# Shaping a minibinder against a DUF4913 domain-containing protein

The surface this binder covers is mostly helical, with small hydrophobic side chains set among charged and aromatic ones. It belongs to a DUF4913 domain-containing protein from Actinomycetes, and the sequence shown may be just one domain.

Target sequence: MVYASVVEFVENYLSLVYRRDVSEHSRRAWCPEWWKHAEGVVRLECLWRSWEHYRLDTRTGLSVWFLDHADPHMRELFDPGGPFKHCSVTKGHSDSLQPLPLRSPAHGLFTEPIG

Starting minibinder, 94 residues: NIIQKILRKLYLPTIREILKKENILAYEFVRLTEKKIEGGLSEEDFKEVNAERSILLDELVSLYIRRRDIYRRAGIPARLSSFEEVEEWIRENN

Structure prediction before any mutation:
Amino acid sequence: MVYASVVEFVENYLSLVYRRDVSEHSRRAWCPEWWKHAEGVVRLECLWRSWEHYRLDTRTGLSVWFLDHADPHMRELFDPGGPFKHCSVTKGHSDSLQPLPLRSPAHGLFTEPIG
Amino acid sequence: NIIQKILRKLYLPTIREILKKENILAYEFVRLTEKKIEGGLSEEDFKEVNAERSILLDELVSLYIRRRDIYRRAGIPARLSSFEEVEEWIRENN
């Protein structure tokens, strides 16, 4: 592998190649401490490992990686209502985003016989 | 095209099994990631969590790559992320 960790991949590849305006005046949210978000870690680790796979196909590998992996994951991360909603470059990381509110389904609702 | 319509039918059972496995692996990977972020793990537990996460990540990425390749070849939209969505879309478009 070219990068030994997701941190090296983000710092030395992704941040340099995938540049976007993430200022507080943009329509994108970003957290400089992305590793404090489980969704951030999961999506960026998937991007790193899929990049390590696709770089080996010199014909179409990076094109496929951008279209199928990088663009969808980065769109979700940058979403102003997404995991970085309350974070910003100037204010830093915020823990204020809460888990999805849930109610428990009735016992047995999903334990029907296998059809 | 006709080739894509054939591939959709051929791959539908495979897509179902891949998505089922992706969901199981993704749940465990997220759970272990949250455990790591919370902190407070012993040195031994931290090493074990990292080893498990590495195995899950390899499998998860491999399944995702395979499923996306199938979608591309069969002309299935990239946005369809559940088996029910894929099945319904094929029913409407095949």
């Amino acid at each position: 592998m070219v990068y030994a960790s997701v941190v090296e991949f983000v710092e030395n590849y992704l941040s340099l190649v995938y540049r976007r305006d993430v200022s507080e005046h943009s329509r994108r949210a970003w957290c400089p401490e992305w590793w404090k978000h489980a969704e951030g870690v999961v999506r960026l680790e998937c991007l790193w490992r899929s990049w390590e796979h696709y770089r080996l196909d010199t014909r179409t590998g990076l094109s496929v990686w951008f279209l199928d992996h990088a663009d969808p994951h980065m769109r979700e991360l940058f979403d102003p209502g997404g995991p970085f909603k309350h974070c910003s470059v100037t204010k830093g990381h915020s823990d204020s985003l809460q888990p999805l509110p849930l109610r428990s389904p009735a016992h047995g609702l999903f334990t029907e016989p296998i059809g | 095209n006709i080739i894509q319509k054939i591939l959709r039918k051929l791959y539908l059972p495979t897509i179902r099994e891949i998505l089922k496995k992706e969901n199981i692996l993704a749940y465990e990977f997220v759970r272990l990631t949250e455990k790591k972020i919370e902190g407070g793990l012993s040195e031994e537990d931290f090493k074990e969590v990292n080893a498990e996460r590495s195995i899950l990540l390899d499998e998860l990425v491999s399944l995702y790559i395979r499923r996306r390749d199938i979608y591309r070849r069969a002309g299935i939209p990239a946005r369809l992320s559940s088996f029910e969505e894929v099945e319904e879309w094929i029913r409407e478009n095949n």

All structures and binding effects here are computed, and none has been tested by experiment. Each round compares one substitution with the working design, the best binder so far.

## Round 1

Problem: Is leucine in place of the binder's Phe29 a help, a hindrance, or neither?

Solution: A large help, by prediction. The starting design has no reliable placement on the target, whereas this variant settles with Leu29, in its first helix, against target Val42. The smaller, still hydrophobic side chain may fit where a ring does not. Leu29 is carried forward.

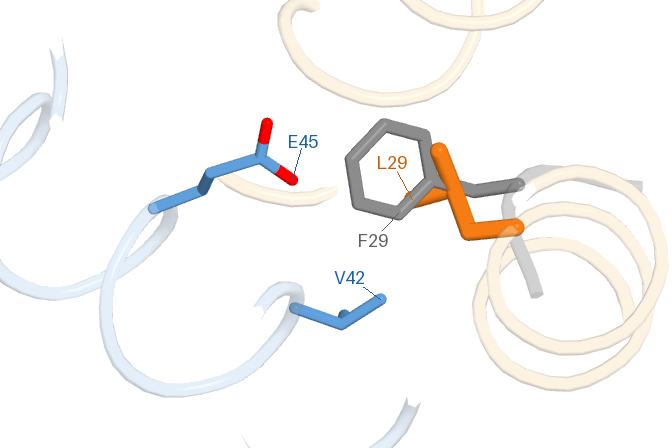
Leucine (orange) in place of binder Phe29 (gray), with target Val42 and Glu45 (blue). Only one of the repeated predictions is pictured each time, with dashes for its possible hydrogen bonds; some don't hold up in repeat predictions, and the text doesn't count them.

## Round 2

Problem: True or false: serine in place of Arg79 would cost the binder some binding.

Solution: True, and the predicted loss is large. Arg79 lies in a binder loop and has no lasting contact with the target, yet the serine variant cannot be placed with confidence. The contacts do not explain this. Arg79 stays.

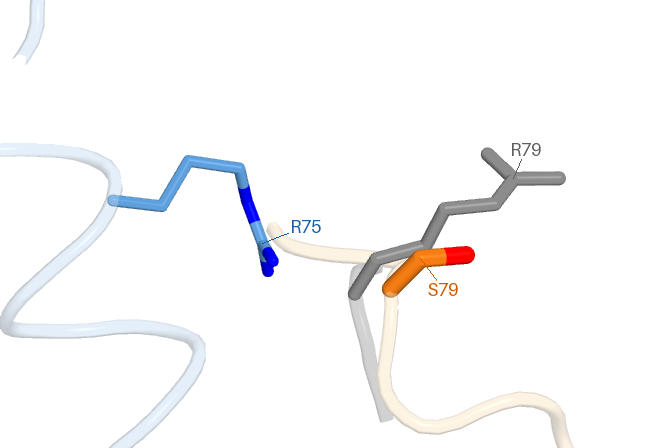
Serine in place of binder Arg79, overlaid on the earlier pose, with target Arg75.

## Round 3

Problem: Any binding benefit from serine in place of the binder's Thr33?

Solution: None; it is predicted to be a serious liability. Thr33, in the first helix, rests against target Ala38 and Val41. Serine keeps the hydroxyl but lacks the methyl group, and the binder no longer docks convincingly. Thr33 stays.

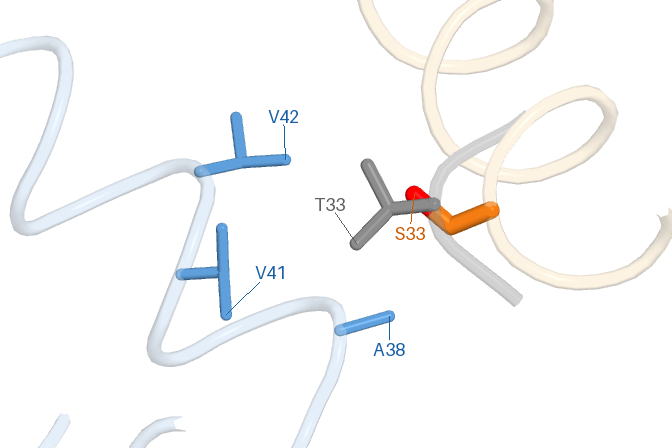
Serine in place of binder Thr33, overlaid on the earlier pose, with target Ala38, Val41 and Val42.

## Round 4

Problem: With glutamate in place of the binder's Arg53, would binding suffer?

Solution: Yes, predicted binding suffers badly. Arg53, in the second helix, forms a salt bridge with target Glu45, and the variant has no dependable placement. Reversing the charge probably turns attraction into repulsion. Arg53 is kept.

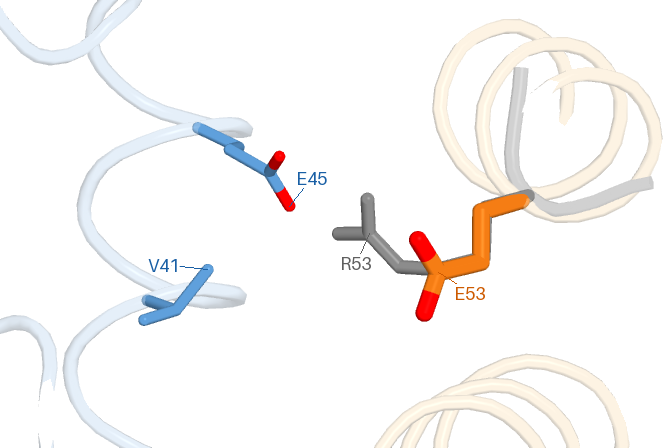
Glutamate in place of binder Arg53, overlaid on the earlier pose, with target Val41 and Glu45.

## Round 5

Problem: With asparagine in place of Ile37, does the binder hold on any differently?

Solution: Yes, it is predicted to lose much of its hold. Ile37, in the first helix, lies across target Lys36, His37 and Ala38. Polar asparagine is probably a poor substitute for that hydrophobic surface, and no clear binding position emerges. Ile37 stays.

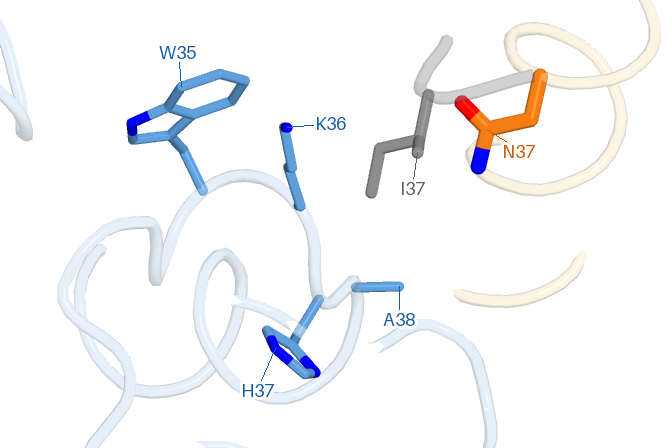
Asparagine in place of binder Ile37, overlaid on the earlier pose, with target Trp35, Lys36, His37 and Ala38.

## Round 6

Problem: What is the verdict on lysine in place of the binder's Leu60: help, hindrance, or neither?

Solution: A major hindrance to modelled binding. Leu60, in the second helix, sits against target Cys46, and the lysine variant finds no reliable position. Burying a charge against a largely nonpolar cysteine is likely to be costly. Leu60 remains.

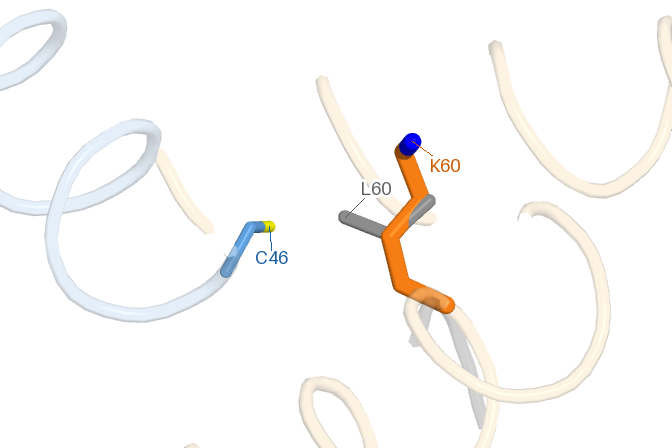
Lysine in place of binder Leu60, with target Cys46.

## Round 7

Problem: True or false: phenylalanine in place of Ala26 would weaken the binder's grip.

Solution: False; it gains predicted binding. Ala26, in the first helix, makes no consistent contact, while Phe26 reaches target Glu39, Val42 and Arg43. The ring plausibly covers the valine and the nonpolar stems of its charged neighbours.

Contacts also shift elsewhere. Binder Tyr64 leaves target His69 and meets target Cys46, and its hydrogen bond to the backbone of target Asp68 passes to binder Arg68. Phe26 joins the working design.

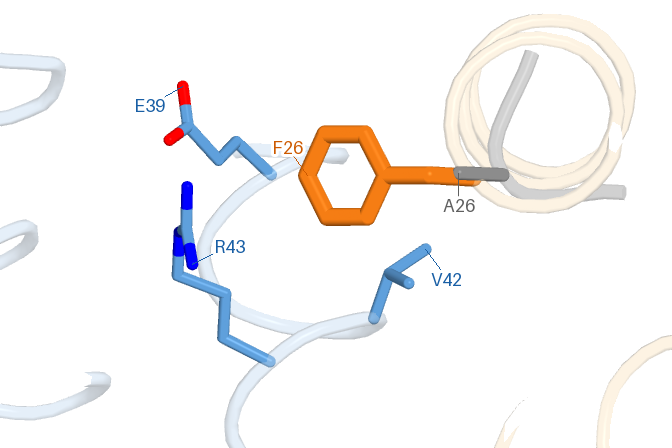
Phenylalanine in place of binder Ala26, with target Glu39, Val42 and Arg43.

## Round 8

Problem: Does methionine in place of the binder's Tyr64 bring any benefit?

Solution: Yes, a predicted benefit. Both side chains reach from the second helix to target Cys46 and His73, so the partners alone do not explain the gain. Slimmer, flexible methionine may fit them more comfortably. Met64 is carried forward.

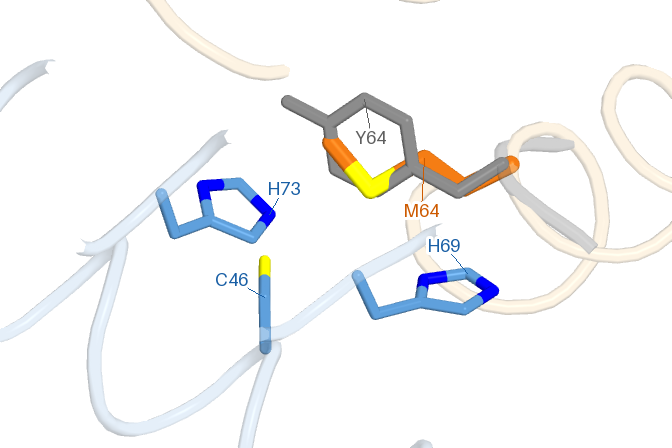
Methionine in place of binder Tyr64, with target Cys46, His69 and His73.

## Round 9

Problem: If the binder had valine in place of Thr33, would binding suffer?

Solution: Yes, computed binding falls sharply. Val33 still touches target Ala38 and Val41, while binder Val30 gains target Ala38 and binder Ile37 loses target His37. Valine exchanges threonine's hydroxyl for a methyl, but these modest shifts do not account for so large a loss. Thr33 stays.

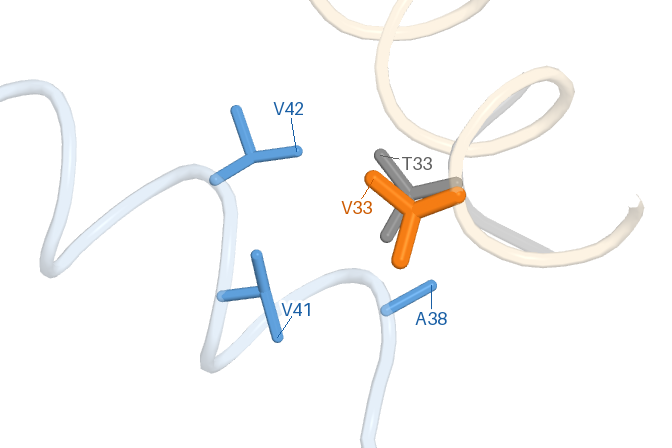
Valine in place of binder Thr33, with target Ala38, Val41 and Val42.

## Round 10

Problem: Does asparagine in place of Glu34 change how the binder holds the target?

Solution: Not really; the predicted hold is about the same. Glu34, in the first helix, leans on target Ala38, which the shorter asparagine only grazes. That contact seems to contribute little. The working design keeps Glu34.

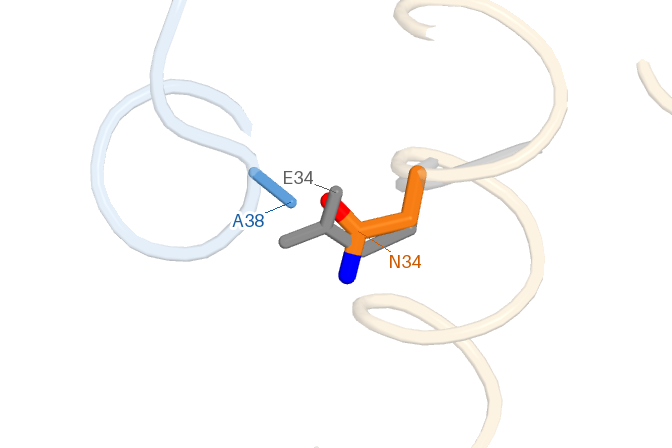
Asparagine in place of binder Glu34, with target Ala38.

## Round 11

Problem: Would isoleucine in place of the binder's Arg72 help, hinder, or do neither?

Solution: It is expected to hinder greatly. Arg72, in the second helix, touches target Val64 and forms a salt bridge with target Asp68. Isoleucine keeps only the valine contact. Binder Arg68 trades its hydrogen bond to that aspartate's backbone for a salt bridge, which apparently does not compensate. Arg72 stays.

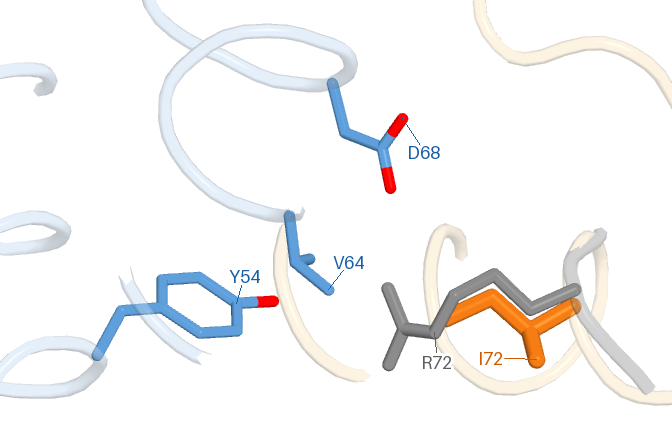
Isoleucine in place of binder Arg72, with target Tyr54, Val64 and Asp68.

## Round 12

Problem: True or false: tryptophan in place of the binder's Ala78 would cost some binding.

Solution: True, predicted binding is lost. From its loop, Ala78 just brushes target Leu67 and Asp68. Tryptophan presses on that aspartate and hydrogen bonds to its backbone, while binder Arg68 switches from that backbone to a salt bridge with the side chain. The added contact may not repay the rearrangement. Ala78 is kept.

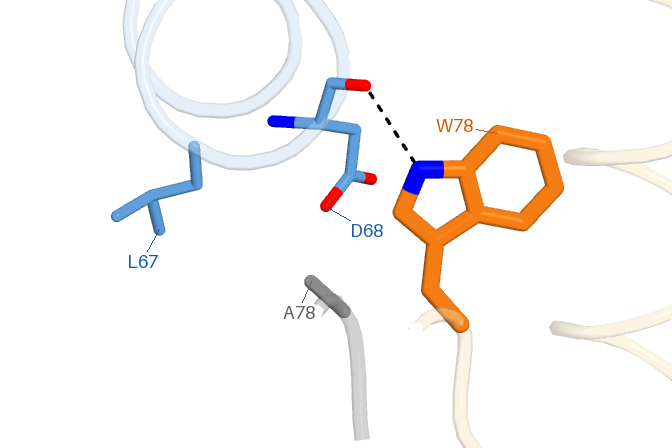
Tryptophan in place of binder Ala78, with target Leu67 and Asp68.

## Round 13

Problem: Is anything gained from aspartate in place of the binder's Ile65?

Solution: No, it is a severe liability in the prediction. Ile65, in the second helix, lies against target His53 and Tyr54. Aspartate stays on the tyrosine and hydrogen bonds to it, but loses the histidine. Binder Val30, Val61 and Met64 also lose target Val42, Arg49 and Cys46, respectively, suggesting that a charge here unsettles the wider interface. Ile65 remains.

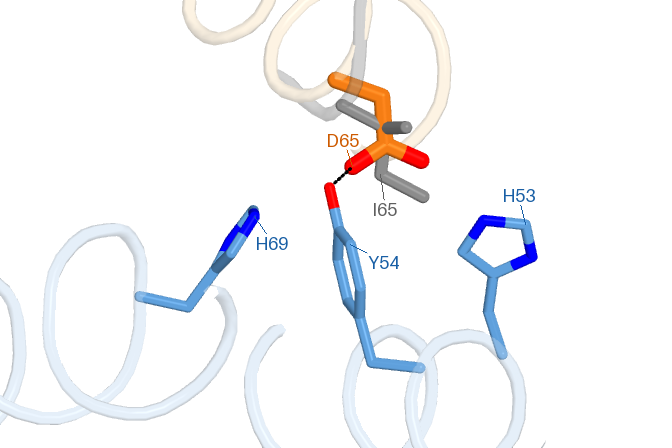
Aspartate in place of binder Ile65, with target His53, Tyr54 and His69.

## Round 14

Problem: Would binding suffer with phenylalanine in place of the binder's Thr33?

Solution: No, it is predicted to hold roughly steady. The ring keeps target Ala38 and Val41, and binder Val30 gains the alanine, while binder Ile37 loses target Lys36, His37 and Ala38. The larger side chain may make up for that lost packing. With no clear gain, Thr33 stays.

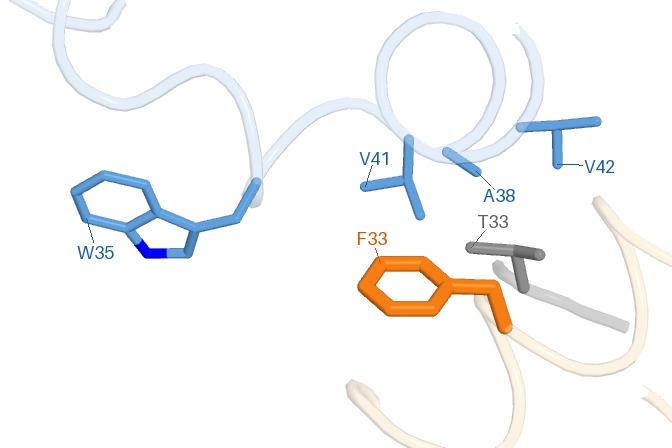
Phenylalanine in place of binder Thr33, with target Trp35, Ala38, Val41 and Val42.

## Round 15

Problem: If we put glutamate in place of Val61, does the binder hold on differently?

Solution: Yes, its modelled hold is far weaker. Val61, in the second helix, nestles against target Cys46, Arg49 and Ser50. Glutamate retains only the arginine, without forming a salt bridge. A longer, charged side chain seems ill suited to this spot. Val61 stays.

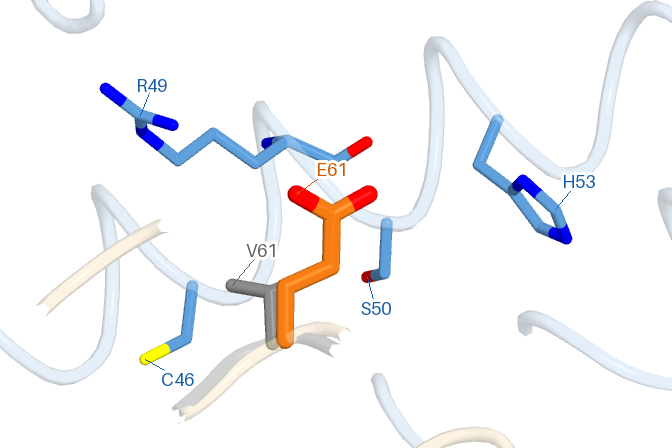
Glutamate in place of binder Val61, with target Cys46, Arg49, Ser50 and His53.

## Round 16

Problem: Is glutamate in place of the binder's Phe26 a help, a hindrance, or neither?

Solution: A predicted hindrance. The ring's contacts with target Glu39, Val42 and Arg43 disappear, and binder Val30 also loses that valine. Glutamate finds no stable partner, even in the arginine, which suggests that this patch rewards nonpolar coverage. Phe26 is kept.

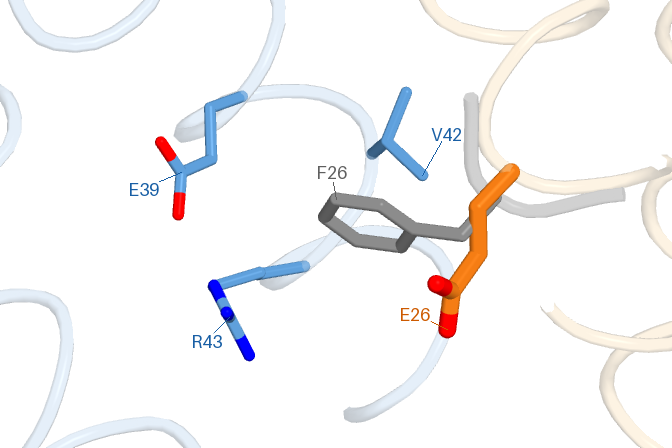
Glutamate in place of binder Phe26, with target Glu39, Val42 and Arg43.

## Round 17

Problem: True or false: tryptophan in place of Val61 would cost the binder some of its hold.

Solution: True, computed binding drops. Tryptophan keeps target Cys46 and Arg49 but exchanges target Ser50 for His53. Binder Ile65 picks up the serine, and binder Arg68 meets target His69. Despite these new contacts, the bulky ring probably fits less well than valine. Val61 stays.

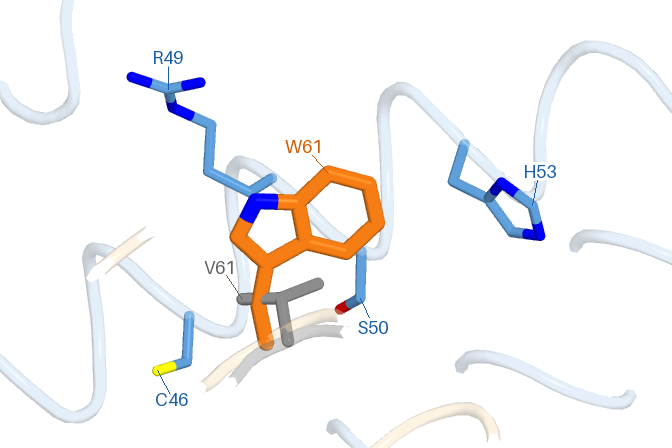
Tryptophan in place of binder Val61, with target Cys46, Arg49, Ser50 and His53.

## What does this target want from a binder?

The best design carries leucine in place of Phe29, phenylalanine in place of Ala26 and methionine in place of Tyr64. It is predicted to bind far better than the start.

Final sequence: NIIQKILRKLYLPTIREILKKENILFYELVRLTEKKIEGGLSEEDFKEVNAERSILLDELVSLMIRRRDIYRRAGIPARLSSFEEVEEWIRENN

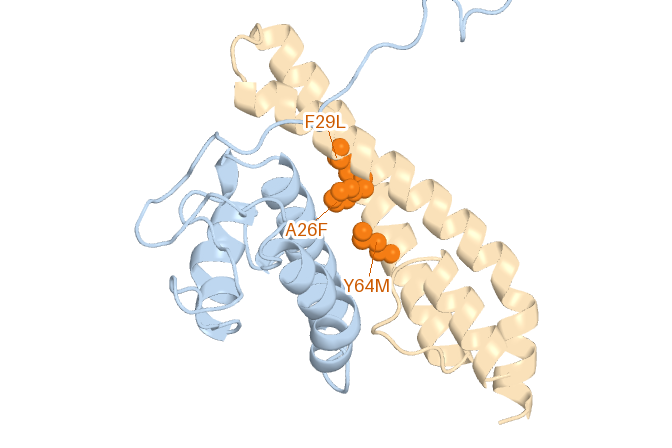
The final complex, with the target pale blue, the binder pale orange and the side chains that differ from the start as orange spheres.

The predictions favor a largely hydrophobic face built from two binder helices. On the first, aromatic Phe26 and aliphatic Leu29 cover the area around target Val42, and hydrophobic Ile37 covers target Lys36 to Ala38. Binder position 33 accepts threonine or phenylalanine but neither serine nor valine, while position 34 tolerates asparagine.

On the second helix, they favor nonpolar Leu60, compact Val61 and flexible Met64 around target Cys46, with binder Ile65 against target His53 and Tyr54. Binder Arg53 and Arg72 flank this stretch, supplying positive charges for target Glu45 and Asp68.

The predictions argue against putting charged or polar side chains at the hydrophobic positions, giving up either salt bridge, or placing tryptophan at binder position 61 or 78. They also favor arginine over serine at binder position 79, even though it has no steady partner on the target.